# Side-chain replacements in a minibinder against a Streptomyces substrate-binding protein

The target is a BMP family ABC transporter substrate-binding protein from Streptomyces.

Target sequence: MAGVIGVLVWLLGSDPAAARPPRPVSHVDTATRACLLTSTDSDPGVARTWAAMRQLAAGGTSSVVVQRYHLPDEADGATYVNTLVQLRCSTIVSTGAGARAAVATTLAAGHPRGVRFAVVADRPVAGATRVDPGSVSAQALAGLIGRRERP

Starting binder sequence: DKLPPGEPYIIKFKEGDGVIYVIFHGATSPKELFEKIVKYGRKVLKEFYPDSTEEQFEKLKKEYKEFVKNRSKPGIIDLEKIFQ

Predicted complex (target, then binder):
Amino acid sequence: MAGVIGVLVWLLGSDPAAARPPRPVSHVDTATRACLLTSTDSDPGVARTWAAMRQLAAGGTSSVVVQRYHLPDEADGATYVNTLVQLRCSTIVSTGAGARAAVATTLAAGHPRGVRFAVVADRPVAGATRVDPGSVSAQALAGLIGRRERP
Amino acid sequence: DKLPPGEPYIIKFKEGDGVIYVIFHGATSPKELFEKIVKYGRKVLKEFYPDSTEEQFEKLKKEYKEFVKNRSKPGIIDLEKIFQ
Repeated sequence: MAGVIGVLVWLLGSDPAAARPPRPVSHVDTATRACLLTSTDSDPGVARTWAAMRQLAAGGTSSVVVQRYHLPDEADGATYVNTLVQLRCSTIVSTGAGARAAVATTLAAGHPRGVRFAVVADRPVAGATRVDPGSVSAQALAGLIGRRERP
Repeated sequence: DKLPPGEPYIIKFKEGDGVIYVIFHGATSPKELFEKIVKYGRKVLKEFYPDSTEEQFEKLKKEYKEFVKNRSKPGIIDLEKIFQ
């Protein structure tokens, strides 16, 4: 039995007891919050994208916080994306068909202020930066994540 | 024993050195929240551990029952614990 949950969570500043949406923490108010939105449709691009985002947060951009969110099949995708915006995601990177559709629906209704969108996909989404699933890397994401969208 | 109306609930799944967040909207009771957690827990388990068994899922359901029962102390569901 290996219950080592607390060590990793404490190092990341997460509250292991939280049952509510994470709120922006005050000691990272100057940090860029980059959020990966994944859907149930698993593919190799998810793992590569997540690894790239974690590498970016760890490897020298001390002001970047990354979080990974799973979009359930039954969820209203646009509502889910709006919740990420209200959680202060300044960049939302999406992978998978469901997450891409959620981003497309959101951007068709109007681009949220101060939020940059990327889709890791073979097809573009108007208003979002397309990142090729086969070449996603920390370097490819650094330019997108390191810049704040204007209010 | 009510849940606040309209407030989203986050379940955290620990997977390796990462945490996967799932946001649930619309749950109004502990029973409804448990049902959502069980349904999406199976999807998450199959996504990350496609060879998982029904016995492992029953252990996961038991963890979910305890998690919902102890609502004042929300938990992280450790997927590695299910496979170890």

Every structure and every effect on binding here is computed, not measured.

1. I23W replaces an isoleucine in the binder's second strand that rests against target Y69, Y80 and T83 and hydrogen-bonds through its backbone to Y80. Does this variant gain or lose affinity compared with the starting binder? It is predicted to lose affinity. No reliable bound arrangement emerges, perhaps because tryptophan is too bulky for the space, and the starting binder remains the parent sequence.

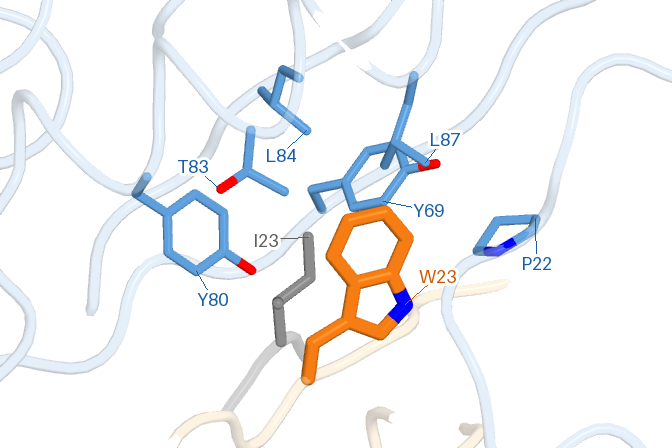
Binder I23W, with the old side chain in gray, the new one in orange, and target P22, Y69, Y80, T83, L84 and L87 in blue. Only one of the repeated predictions is pictured each time, with dashes for its possible hydrogen bonds; only those that persist from model to model count as bonds in the text.

2. K12T+V22R changes a first-strand lysine that grazes target S14 and a second-strand valine that lies against target H70 and P72. Is this neutral as far as binding goes? No, it is predicted to be detrimental. The binder's placement becomes uncertain. A long, charged arginine probably suits the rings of H70 and P72 poorly, although K12T may contribute.

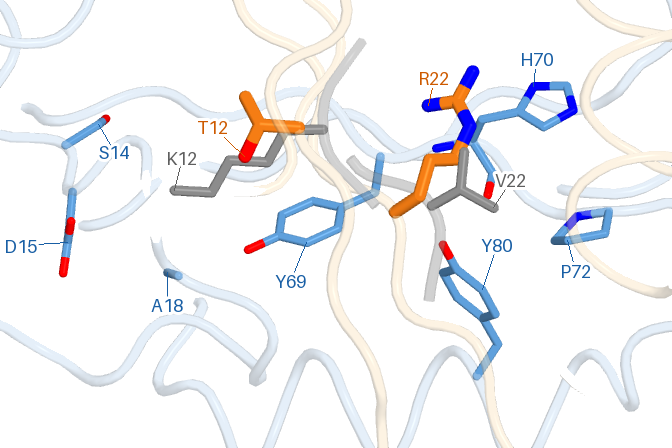
Binder V22R and K12T, with target S14, D15, A18, Y69, H70, P72 and Y80.

3. P74E replaces a proline in the binder's third strand that has no stable contact with the target. Does it raise, lower or preserve binding? It raises predicted binding greatly, and the variant becomes the parent sequence. The glutamate makes no lasting contact either, but the binder shifts: its Y21 gains a hydrogen bond to target Q67, its E47 gains a salt bridge with target R68, and its K43 loses one with target D73. Proline lacks a backbone amide hydrogen and fits strands poorly, so removing it may help the sheet form.

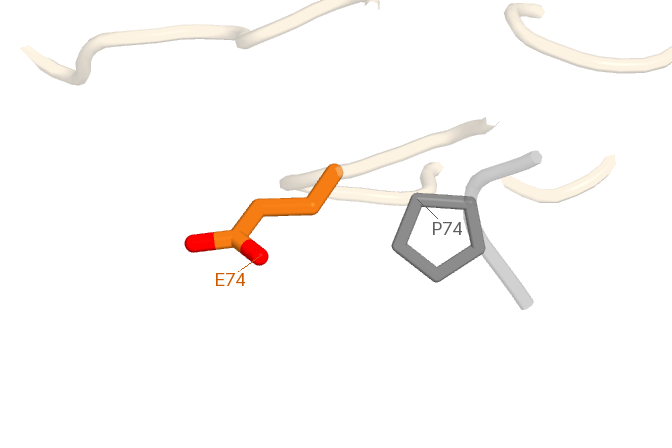
Binder P74E, with no target residue near enough to draw.

4. V22I+A27I alters the binder's second-strand valine, now touching target P72, and a loop alanine without a regular target partner. Does the pair damage binding? It doesn't; modelled binding improves, and both replacements are carried forward. Binder I22 reaches both target H70 and P72. As the binder resettles, its F24 meets target P72 and its K36 forms a salt bridge with target E74, while its Y21 loses the hydrogen bond to target Q67. Isoleucine's extra carbon plausibly fills the site better, but its effect cannot be separated from that of A27I, which still makes no persistent contact.

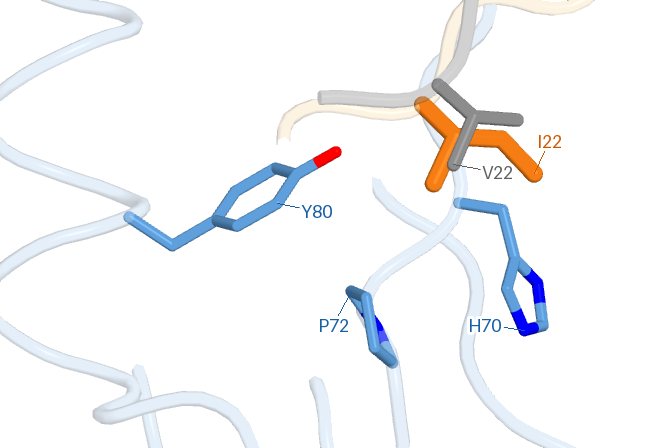
Binder V22I, with target H70, P72 and Y80.

5. K14L replaces a lysine in the binder's first strand that has no consistent target contact. Does binding go up, down or stay flat? Down, in the prediction. Leucine finds no partner either, but the binder moves and its H25 stops packing against target T83. The contacts do not explain how the replacement causes this.

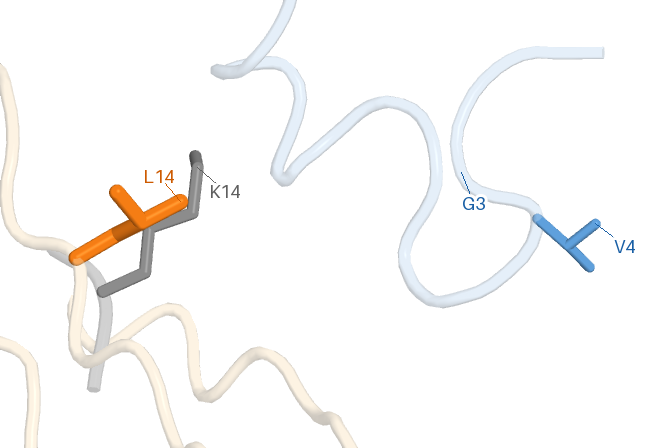
Binder K14L, with target G3 and V4.

6. I10L+K43H changes a first-strand isoleucine that sits against target L87 and a first-helix lysine that only brushes target T40. Is this variant an improvement? No, it is a large predicted regression. In the shifted complex, binder L10 leaves target L87 and merely skims target Y69, while binder H43 holds no contact. Losing the hydrophobic contact may matter, though either replacement could be responsible.

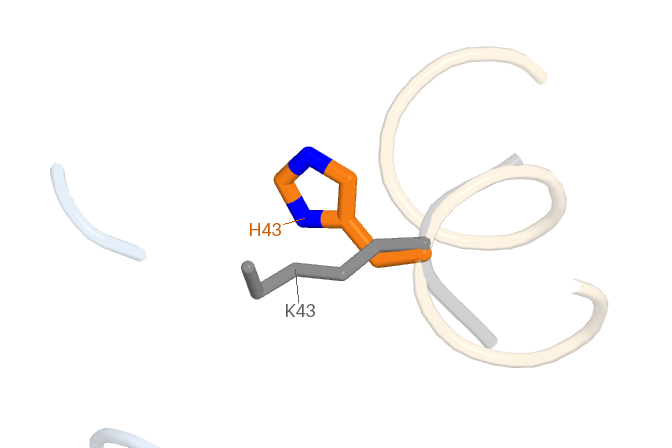
Binder K43H, with no target residue within drawing range.

7. Y21A removes a second-strand ring that lies against target Q67 and Y69, at a position whose backbone hydrogen-bonds to the backbone of target R68 and H70. Does the variant gain or lose affinity? Neither; predicted affinity is about the same, and the parent sequence keeps its tyrosine. Despite a shift, binder A21 retains the backbone bonds and still touches target Y69. This suggests that strand pairing matters more here than the ring.

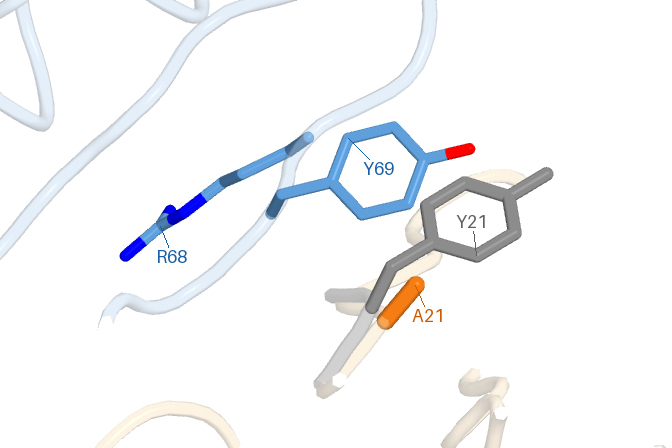
Binder Y21A, with target R68 and Y69.

8. I82L replaces an isoleucine in the binder's third helix that has no sustained contact with the target. Is it a neutral change? No, it is computed to be detrimental. The binder shifts, with leucine likewise outside the interface. The contacts offer no explanation, though packing within the binder might be disturbed.

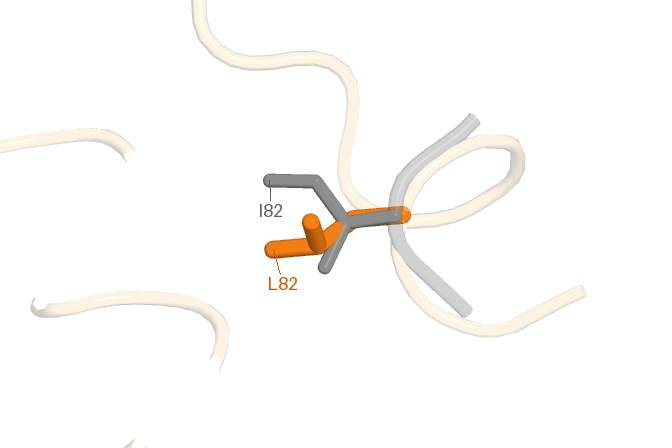
Binder I82L, with no target residue close enough to show.

9. Y21F+Y40F removes the hydroxyl from two binder tyrosines. Y21 touches target Q67 and Y69 and pairs with the target strand. Y40, in the first helix, lies against target H70, P72 and E74 and hydrogen-bonds to E74 and the D73 backbone. Does the pair raise, lower or preserve binding? It lowers predicted binding sharply, leaving no dependable model of the complex. Since position 21 tolerates alanine, the lost hydrogen bonds of binder Y40 are the likelier cause, although Y40F is not tested alone.

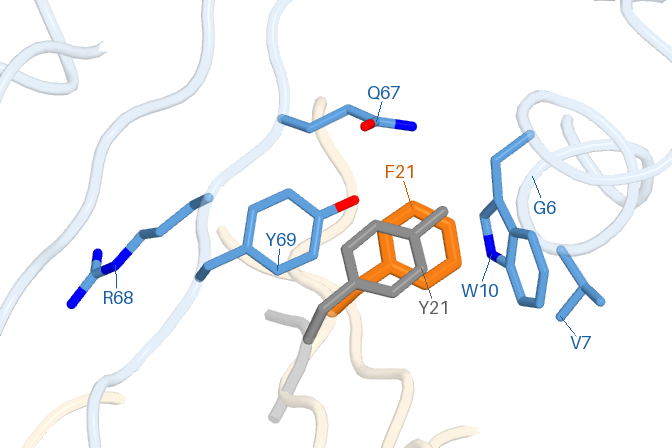
Binder Y21F, with target G6, V7, W10, Q67, R68 and Y69.

10. I76R replaces an isoleucine in the binder's third strand that lacks a stable target partner. Does it damage binding? It does; predicted binding suffers badly. The binder moves, and arginine forms no lasting contact. The cause may therefore be indirect, such as a charge unsettling the hydrophobic packing that supports the sheet.

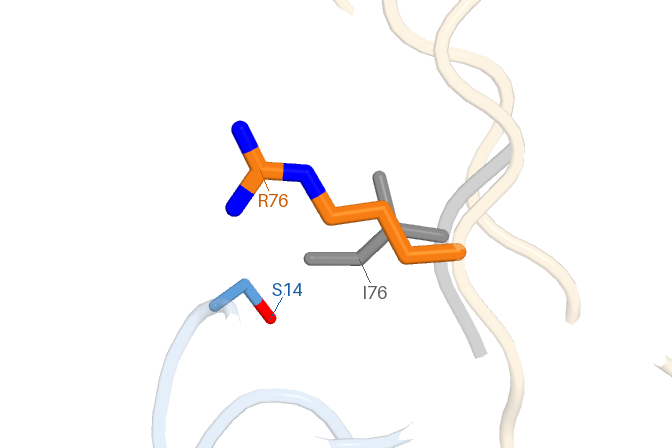
Binder I76R, with target S14.

11. Y21F+E47D alters the binder tyrosine beside target Q67 and Y69 and shortens the first-helix glutamate that forms a salt bridge with target R68. Is binding up, down or flat? Predicted binding is down. Binder F21 keeps the tyrosine's contacts and adds target W10, while binder D47 keeps the salt bridge. The contacts leave the loss unexplained, though the binder shifts, possibly to accommodate aspartate's shorter reach.

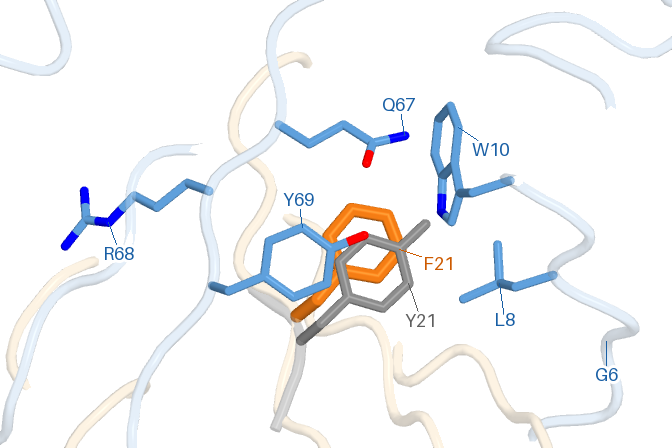
Binder Y21F, with target G6, L8, W10, Q67, R68 and Y69.

12. R71P replaces an arginine in a binder loop with no regular target contact. Does this variant improve binding? Yes, it is a predicted improvement and becomes the parent sequence. The binder adjusts its position, but the proline does not engage the target. Proline restricts backbone motion, so it may steady the loop leading into the third strand.

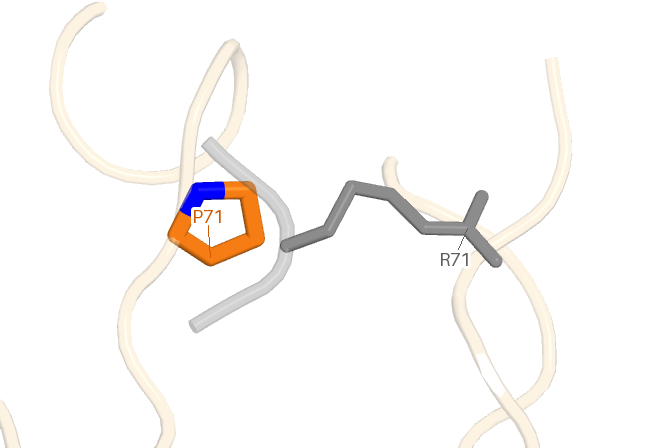
Binder R71P, with no target residue near enough to appear.

13. I22L swaps the second-strand isoleucine lying against target H70 and P72 for its isomer. Does the variant gain or lose affinity relative to the parent sequence? It loses a great deal of predicted affinity. The binder shifts, and leucine touches target H70 but no longer P72. Isoleucine and valine branch next to the backbone, a shape that favors strands and apparently fits this site better.

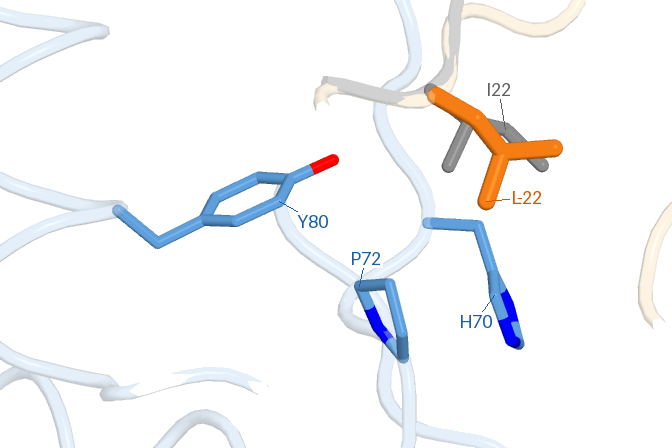
Binder I22L, with target H70, P72 and Y80.

14. I22A trims that same isoleucine, the partner of target H70 and P72, to a methyl group. Is this neutral for binding? No, it is predicted to be highly detrimental. The binder cannot be placed with any certainty. Alanine is probably too small to cover the two rings, and it also favors strands less.

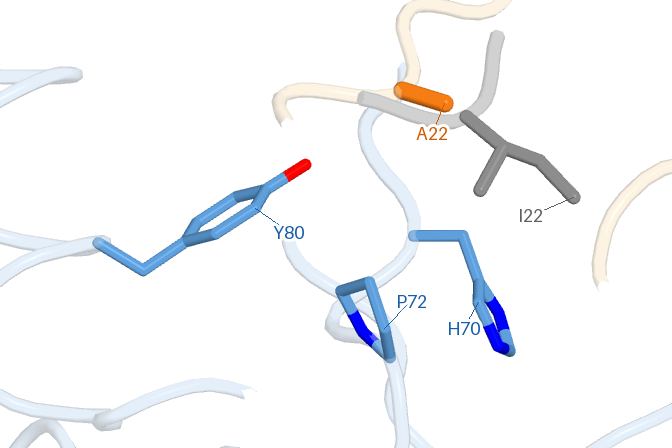
Binder I22A, with target H70, P72 and Y80.

15. K12L+Y40W changes a first-strand lysine, now without a target partner, and the helix tyrosine that touches target H70, P72 and E74 and hydrogen-bonds to D73 and E74. Does it raise, lower or preserve binding? It lowers modelled binding. Binder W40 lies against all of these residues and still bonds to target E74, but not to the D73 backbone. As the binder shifts, its F24 leaves target P72, and its K43 loses a salt bridge with target D73 that the parent sequence has regained. The larger ring may fit this loop less well, although K12L could share the blame.

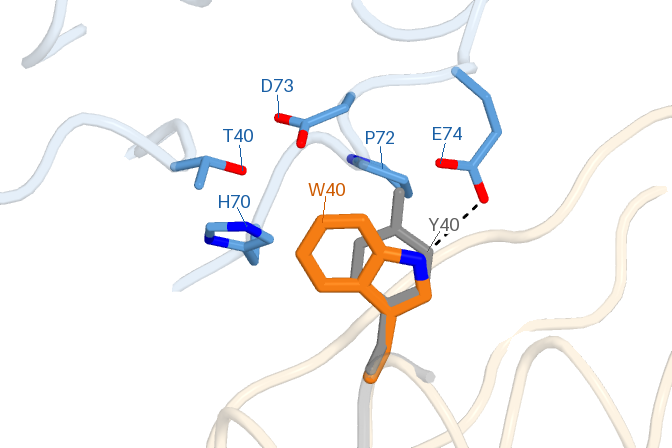
Binder Y40W, with target T40, H70, P72, D73 and E74.

16. Y40W+E47H replaces two first-helix residues, the tyrosine that grips target H70 and the P72 to E74 loop and the glutamate paired with target R68. Does this damage binding? It does; predicted binding suffers severely. The binder adopts a different placement, in which neither new residue keeps hold of the target. Histidine lacks glutamate's negative charge, and disturbing both anchors together probably dislodges the helix.

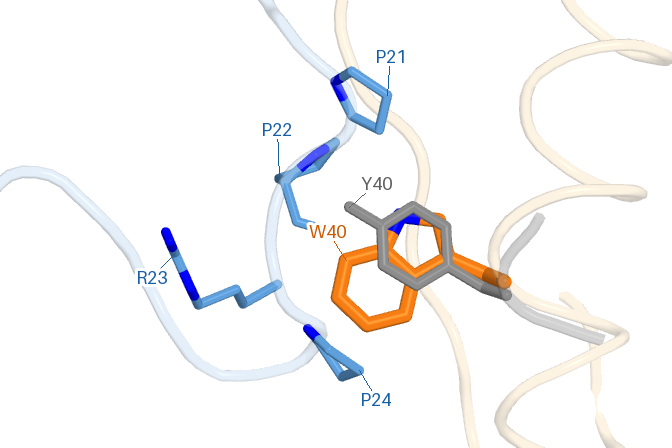
Binder Y40W, with target P21, P22, R23 and P24.

The best design overall carries V22I+A27I+R71P+P74E. It is predicted to bind far better than the starting binder, and its interface is modelled with confidence.

Final sequence: DKLPPGEPYIIKFKEGDGVIYIIFHGITSPKELFEKIVKYGRKVLKEFYPDSTEEQFEKLKKEYKEFVKNPSKEGIIDLEKIFQ

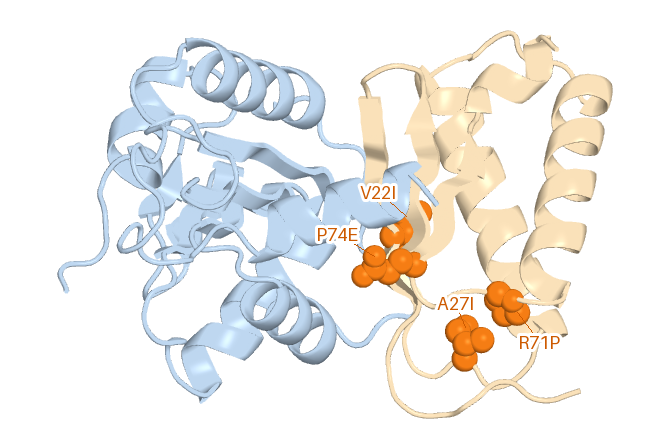
The whole final complex, with the target in pale blue, the binder in pale orange and the side chains that differ from the start as orange spheres.

The predictions favor a binder whose second strand pairs, through the backbone of position 21, with target R68 and H70. Tyrosine and alanine serve about equally there. Its neighbors are more demanding: position 22 prefers a beta-branched hydrophobic side chain against target H70 and P72, with isoleucine in the best design, and position 23 prefers isoleucine to tryptophan against target Y69, Y80 and T83. Around them, binder I10 meets target L87, I20 meets target R68, F24 meets target P72, and H25 hydrogen-bonds to target T83.

On the binder's first helix, the predictions favor tyrosine at 40, bonding to target D73 and E74, amid complementary charges: lysines at 36, 39 and 43 for that acidic loop, and glutamate at 47 for target R68. Away from the interface, they favor proline at binder loop position 71 but not at strand position 74, and keeping K14, I76 and I82. They argue against leucine or alanine at 22. Variants with arginine at 22, another aromatic residue at 40, or aspartate or histidine at 47 also fare worse, though each carries a second replacement.